Target, the UPF0147 protein JW945_06065 from Methanomicrobia archaeon (possibly one domain of it): MEPADKDEVVHRCIEMLDEILGDTTVPRNLRRSAGELKDQLLNDEESLAMRVASVISDFDDLSSNPNTPAHTRAQIWSIVSQLETISGED
Starting binder, a nanobody of 125 residues: QVQLVESGGGSVQAGGSLRLSCAASGKILRILIMGWFRQAPGKEREGVAALWTSDGGTYYADSVKGRFTVSLDNAKNTVYLQMNSLKPEDTALYYCAALIKTRDSSGRPINKLYWGQGTQVTVSA

Computed backbone of the complex, before any changes:
Amino acid sequence: MEPADKDEVVHRCIEMLDEILGDTTVPRNLRRSAGELKDQLLNDEESLAMRVASVISDFDDLSSNPNTPAHTRAQIWSIVSQLETISGED
Amino acid sequence: QVQLVESGGGSVQAGGSLRLSCAASGKILRILIMGWFRQAPGKEREGVAALWTSDGGTYYADSVKGRFTVSLDNAKNTVYLQMNSLKPEDTALYYCAALIKTRDSSGRPINKLYWGQGTQVTVSA
Repeated sequence: MEPADKDEVVHRCIEMLDEILGDTTVPRNLRRSAGELKDQLLNDEESLAMRVASVISDFDDLSSNPNTPAHTRAQIWSIVSQLETISGED
Repeated sequence: QVQLVESGGGSVQAGGSLRLSCAASGKILRILIMGWFRQAPGKEREGVAALWTSDGGTYYADSVKGRFTVSLDNAKNTVYLQMNSLKPEDTALYYCAALIKTRDSSGRPINKLYWGQGTQVTVSA
């Protein structure tokens, strides 16, 4: 995958996390977790591989919330797919 | 070190049924999410169905709602996809994916994303 394509995937993940962050139907702790994951992806002091690994390592906070709305589950599953496309490239 | 192995793919005529299985093996502390994606030739990979172990919640793509059912056997660490009323448009390579809490080489718990190799589903008119 070309570097520009990886940046596009990261941007898409950020957009999906921002949608969770701004959605008042999503529980507050889940919105906070989305914000923390977004910050990890934006941390340009780390390589992309390290950022992706950190996000995957902390994804538990998004994946364990029992009050996750159905539309947010779709977003979470889509983020998983996007993370896979960049996790194996470094 | 976790491995996902899909099985159950094959060819079927439209209107038929198939059941996919995906077994996770290895150092598994906890499965967090387990489910399915698919990719048809020339198309982007799309989410099909997933199951959250925390509450049993599920996700289904609109194109498969009412026809596909995802389920999990926790004792076997195996997710299933029951596919009924199959259409030619369901033809794709189906991938199992799972977010799994495991241990790193130092023994510390970590979450990792695992993918199977894919199993082909072909639905003829």

Residues in both chains are numbered sequentially along the sequences shown, so the nanobody numbers follow no antibody scheme. The structures and the effects on binding described here are a model's computed guesses, presumably reasonable ones, and none of them was measured.

The site on the target was mostly helical, with a short loop at N65 and P66. Its centre was greasy and aromatic: I56, F59, I76, W77 and V80. Charged residues stood around it, with D60 and E84 negative and R73 positive, and S63 and S64 added a small polar patch.

In the starting model, the nanobody's I33, F37, A50, Y59 and A97 all lay against target W77. Binder W52 covered S63, R73 and I76, and L99 met F59. Binder D55 paired with R73, K101 with D60, and R45 with E84. N111 reached the target backbone at S57, while L113 and W115 covered the far end near V80, S81 and E84.

In each trial, one or two swaps were made in the best design so far, called the reference.

## Trial 1: W52F and K112R

This trial joined W52F, in CDR2, with K112R, in CDR3. The pair was predicted to bind better than the starting design and became the new reference. Binder W52 had rested on target S63, R73 and I76, and F52 kept all three contacts with a smaller aromatic ring. At position 112, lysine and arginine alike only grazed I56, and the positive charge was kept. The smaller ring may have suited the patch better, but the swaps came together and neither could be credited alone.

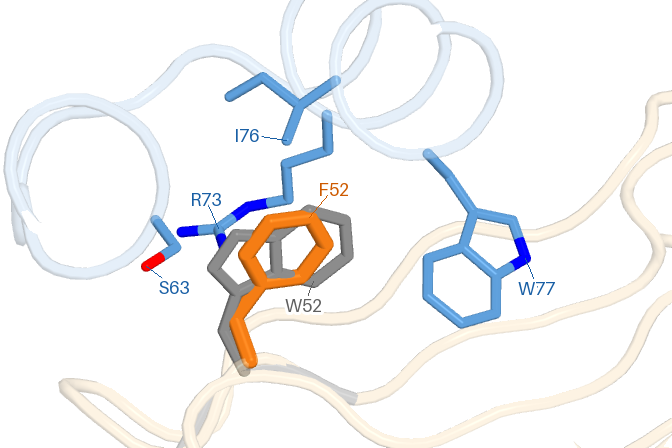
W52F in the binder, with the old side chain in gray, the new one in orange and target residues S63, R73, I76 and W77 in blue. In every panel, a dashed line is a polar contact in that particular model; only those that persist from model to model count as bonds in the text.

## Trial 2: F52P

The swap was F52P, at the same CDR2 position. It ranked far lower than the reference, which stayed in place. F52 had covered target S63, R73 and I76 with its ring, whereas the model could not place P52 against the target with any confidence. Proline has no aromatic ring, and losing that flat, greasy surface probably contributed to the predicted drop.

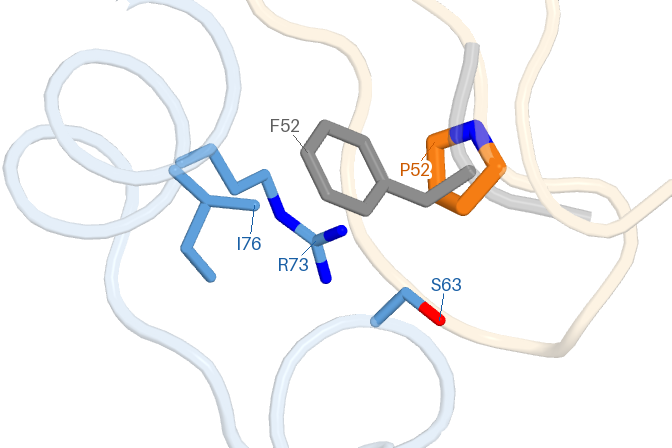
F52P, with the variant laid onto the earlier design's pose, near target S63, R73 and I76.

## Trial 3: N111D and L113V

Two CDR3 swaps were made together, N111D and L113V. The double variant was predicted to bind far worse, and the reference was kept. Binder N111 had hydrogen-bonded to the backbone of target I56 and S57 and to D60. D111 instead brought a negative charge close to the negative D60, a likely source of repulsion. L113 had packed against I56 and L83, while the shorter V113 touched W77 and E84. Elsewhere, the binder's R30 and R45 lost their salt bridges with D60 and E84, L32 came away from D60, and E44 gained a salt bridge with R12. The trial could not divide the blame between the two swaps.

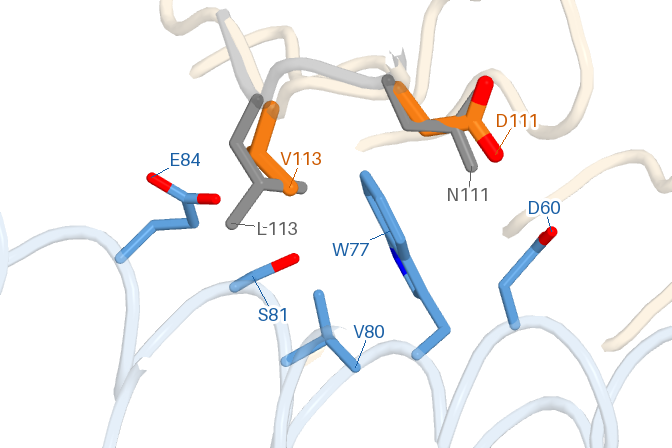
N111D and L113V, with the old binder laid onto the new pose, near target D60, W77, V80, S81 and E84.

## Trial 4: R103Y

R103Y changed a CDR3 residue from a long, charged side chain to an aromatic one. It ranked level with the reference and was not carried forward. Neither R103 nor Y103 held any steady contact with the target, which fits the flat result. Binder L32 no longer packed against target D60 in this model, yet the predicted binding hardly moved.

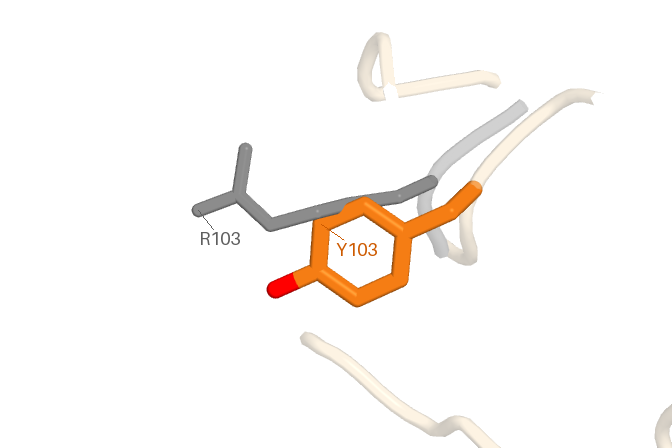
R103Y in CDR3, with no target residue close enough to be drawn.

## Trial 5: G57Q

Here G57, in CDR2, was replaced in the swap G57Q. The variant ranked far lower, so the reference stood. Binder G57 had only brushed target R73, while Q57 packed against R73 and formed a hydrogen bond with it. Binder D55 lost its packing on P66. On contacts alone the swap looked like a fair trade, so they do not account for so large a predicted loss. One possibility is that there was little room for a side chain at this position.

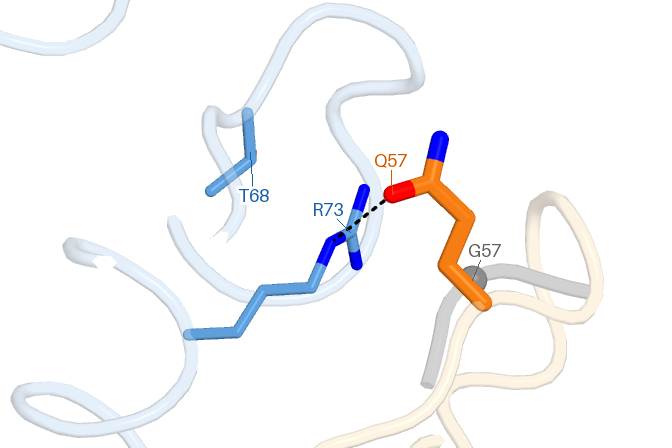
G57Q in CDR2, near target T68 and R73.

## Trial 6: G57W

The same glycine was exchanged for a large aromatic residue in G57W. This too was predicted to bind far worse than the reference, which did not change. W57 packed against target A70 and R73, more surface than G57 had offered. In return, binder L32 lost its packing on D60, the backbone hydrogen bond from W36 to W77 disappeared, and N111 no longer bonded to the backbone of I56. As with glutamine, the added bulk probably disturbed the fit more than its new contacts repaid.

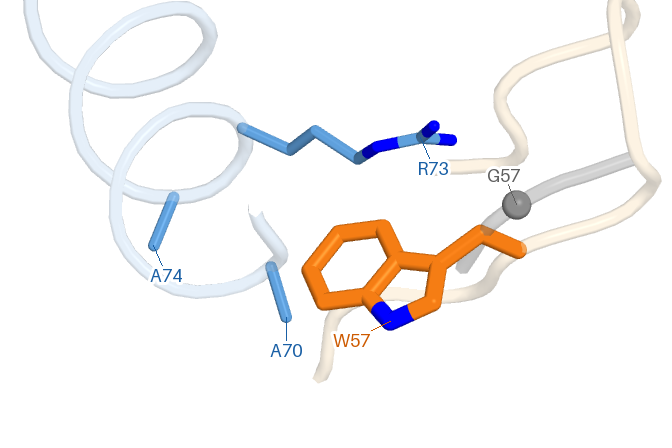
G57W in CDR2, near target A70, R73 and A74.

## Trial 7: F52E and Y59R

Two aromatic CDR2 residues were replaced by charged ones, F52E and Y59R. The double variant ranked far lower, and the reference was retained. Binder F52 had covered target S63, R73 and I76, and Y59 had packed against R73, A74 and W77. Neither E52 nor R59 was given a trustworthy position on the target. Charged side chains are a poor substitute for aromatic rings beside greasy residues such as I76 and W77, which may explain the result, though the share of each swap is unknown.

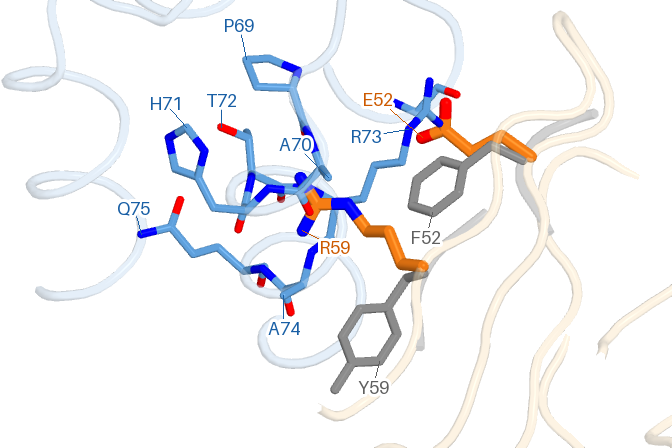
F52E and Y59R, with the variant laid onto the earlier design's pose, near target S63, P69, A70, H71, T72, R73, A74 and Q75.

## Trial 8: L32V

L32V trimmed a greasy CDR1 side chain. The variant was predicted to bind better and became the reference. V32 kept the packing on target D60 that L32 had made. Around it, the side chain of binder S54 gained a hydrogen bond to the backbone of S64, while N111 lost its bond to the backbone of I56 and W115 lost its packing on S81. With gains and losses so mixed, the contacts give no clear reason for the improvement.

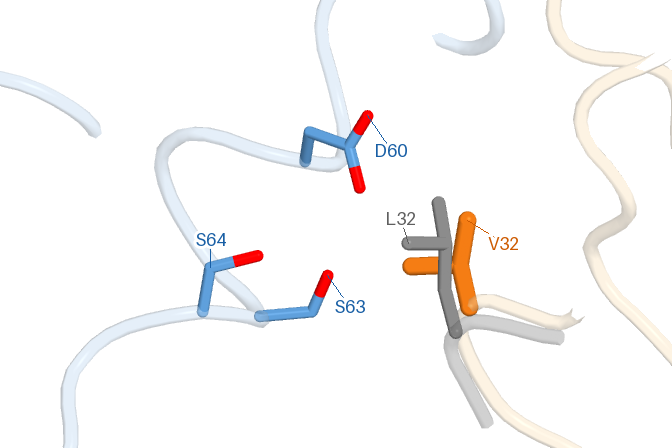
L32V in CDR1, near target D60, S63 and S64.

## Trial 9: K101R

In CDR3, K101R exchanged one positive residue for another. It ranked about the same as the reference and was not adopted. Binder K101 had formed a salt bridge with target D60, whereas R101 made no steady contact, and the hydrogen bond from N111 to D60 was lost as well. Since the prediction barely shifted, the K101 salt bridge probably added little to the modelled binding.

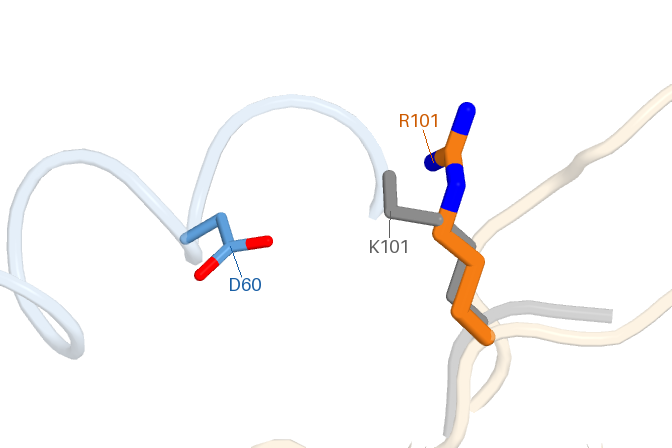
K101R in CDR3, near target D60.

## Trial 10: D55H

D55H replaced a negative CDR2 residue with histidine. No real change in binding was predicted, and the reference stayed. Binder D55 had packed against target P66 and formed a salt bridge with R73. H55 gave up that bridge, but its side chain hydrogen-bonded to the backbone of S63 and packed on S64, N65 and P66. The backbone of binder T58 also gained a hydrogen bond to R73. The new polar contacts may have made up for the lost charge pair.

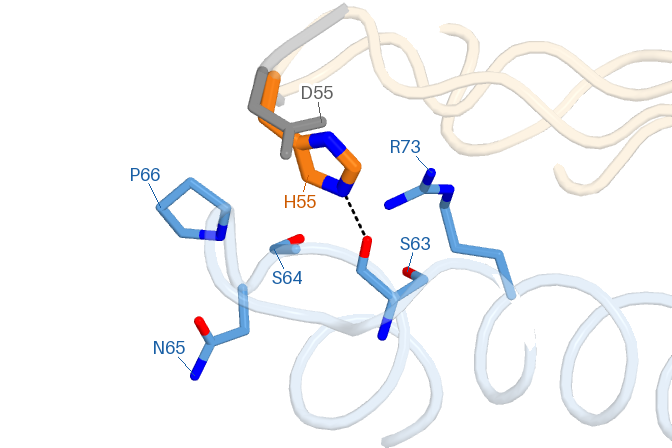
D55H in CDR2, near target S63, S64, N65, P66 and R73.

## Trial 11: F52W

Position 52 was returned to its starting residue by F52W, this time with no other swap. The variant was predicted to bind worse, and F52 was kept. W52 touched the same target residues as F52, namely S63, R73 and I76. Two neighbouring hydrogen bonds disappeared, from binder S54 to the backbone of S64 and from N111 to D60. Both residues are aromatic, so the difference probably lies in size, with the smaller ring favored.

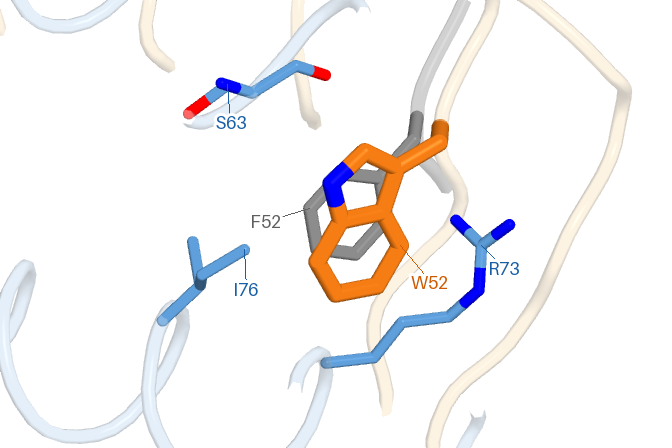
F52W in CDR2, near target S63, R73 and I76.

## Trial 12: M34L

M34L exchanged one greasy CDR1 residue for another. It ranked on a par with the reference and was not taken up. Binder M34 had only grazed target W77, and L34 did the same. With similar character and almost no contact in either case, there was little reason to expect a shift.

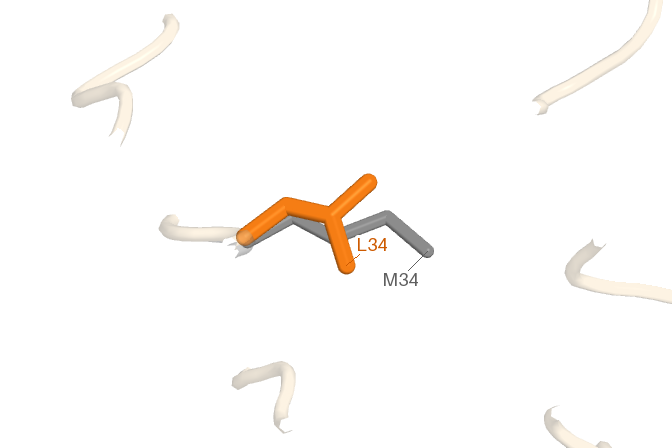
M34L in CDR1, with no target residue close enough to be drawn.

## Trial 13: R30A and I33S

Two CDR1 swaps were combined, R30A and I33S. Together they were predicted to bind far worse, and the reference held. Binder R30 had formed a salt bridge with target D60, and I33 had packed against S63 and W77. The model was not sure where either A30 or S33 lay on the target. The pair removed a positive charge facing D60 and a greasy side chain beside W77, and either loss could have hurt. The trial does not separate them.

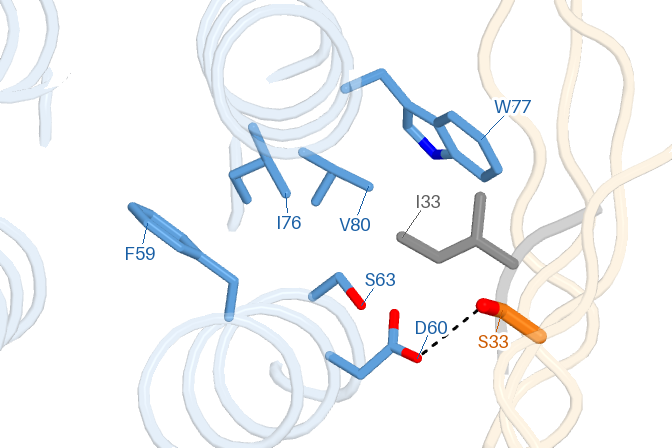
I33S in CDR1, near target F59, D60, S63, I76, W77 and V80.

## Trial 14: G35T and A97P

This trial paired G35T, in CDR1, with A97P, in CDR3. The variant ranked far lower than the reference and was dropped. Binder G35 had come just within reach of target W77, and A97 had packed against it. The model gave no dependable placement for T35 or P97. Both replacements are larger than the residues they displaced, so crowding near W77 is a plausible cause, but the effect of each swap alone was not tested.

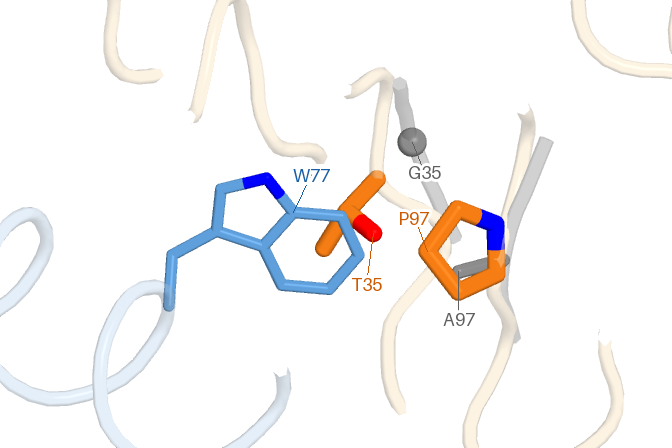
G35T and A97P, with the variant laid onto the earlier design's pose, near target W77.

## Trial 15: L99I

L99I changed the shape of a greasy CDR3 side chain without changing its size. It was predicted to bind far better and became the new reference. I99 packed against target F59, just as L99 had. Elsewhere, binder D55 gained packing on N65, N111 regained its hydrogen bond to the backbone of I56, and W115 returned to S81. Against that, I33 lost its packing on S63, S54 its bond to the backbone of S64, and K101 its salt bridge with D60. These exchanges do not explain so large a predicted gain.

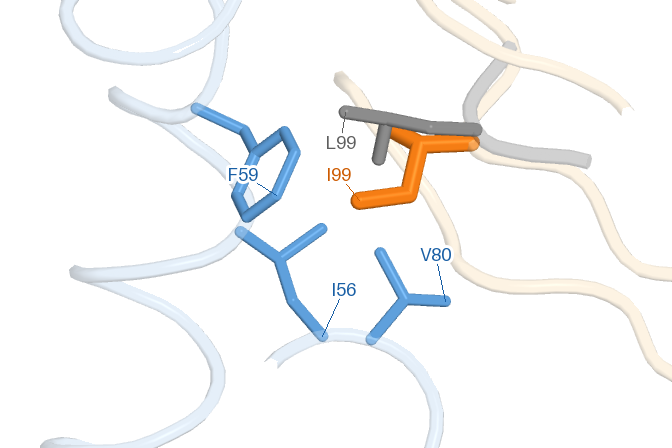
L99I in CDR3, near target I56, F59 and V80.

## Trial 16: F52L and R112H

F52L, in CDR2, was tried with R112H, in CDR3. The double variant ranked far lower, leaving the reference as it was. Binder F52 had covered target S63, R73 and I76, and R112 had made only slight contact with I56. Neither L52 nor H112 could be confidently positioned. Leucine is greasy but not aromatic, so the missing ring may have mattered, although a part played by R112H cannot be excluded.

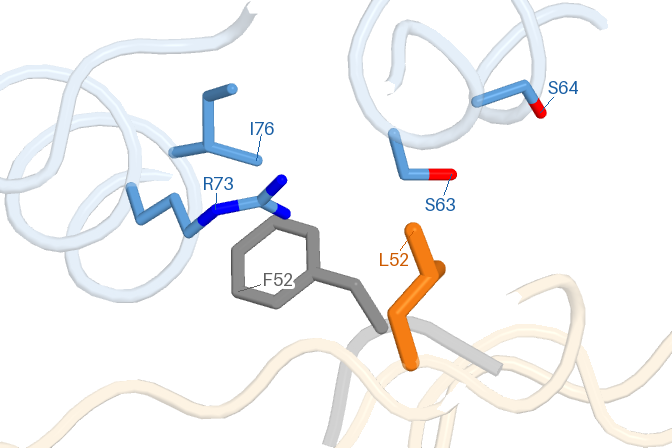
F52L, with the variant laid onto the earlier design's pose, near target S63, S64, R73 and I76.

## Trial 17: V32L

V32L put leucine back at position 32 in CDR1, now alongside I99. It ranked level with the reference, and V32 was kept. L32 packed against target F59 as well as D60, where V32 had met D60 alone. The backbone of binder A49 gained a hydrogen bond to W77, while D55 lost its packing on N65. These small exchanges may simply have cancelled out.

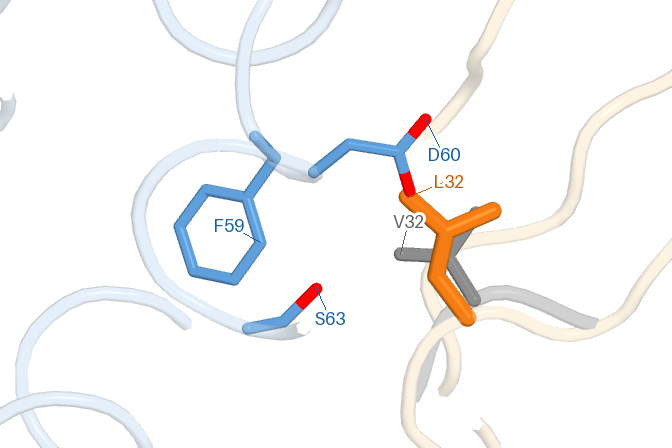
V32L in CDR1, near target F59, D60 and S63.

## Final design

The best design overall was the reference set in trial 15, which carries W52F, K112R, L32V and L99I. It ranked far higher than the starting nanobody, with a confidently predicted interface.

Final binder: QVQLVESGGGSVQAGGSLRLSCAASGKILRIVIMGWFRQAPGKEREGVAALFTSDGGTYYADSVKGRFTVSLDNAKNTVYLQMNSLKPEDTALYYCAAIIKTRDSSGRPINRLYWGQGTQVTVSA

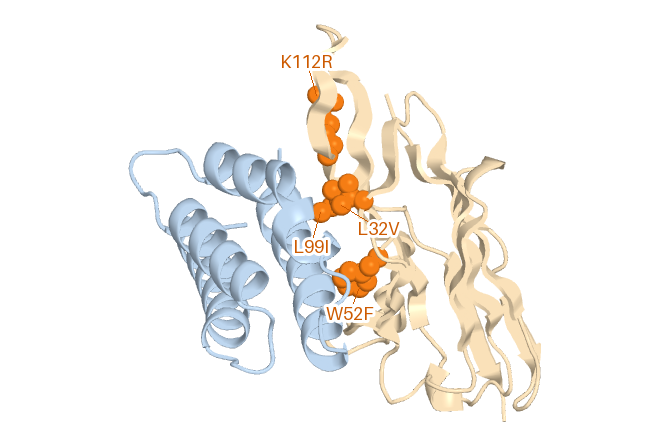
The whole final complex, with the target in pale blue, the binder in pale orange and the side chains that differ from the start as orange spheres.

## What this target wants from a binder

The predictions favor a greasy binder surface centred on target W77, where I33, F37, A50, Y59 and A97 gather. The losses with I33S, Y59R and A97P fit this picture, but each came with a second swap. Position 52 has the clearest evidence. It calls for an aromatic residue over S63, R73 and I76, with phenylalanine preferred to tryptophan. Proline failed there alone, and glutamate and leucine failed in pairs.

At position 99, isoleucine is strongly favored over leucine against F59. At position 32, valine or leucine appears to serve; valine's advantage showed in one background and not in the later one. Position 57 is best left as glycine, since both larger residues tried there ranked far lower.

Around the greasy centre, charge should complement the target. A positive residue at position 30 can face D60, and R45 can pair with E84. N111 suits the target backbone at I56 and S57, and a negative charge there, close to D60, looks risky, though N111D was tested only alongside L113V. Not every charge pair seems essential, as K101R and D55H each gave up a salt bridge at little predicted cost. Positions 34 and 103 tolerated the single swaps tried and, with little or no contact, offer little to gain.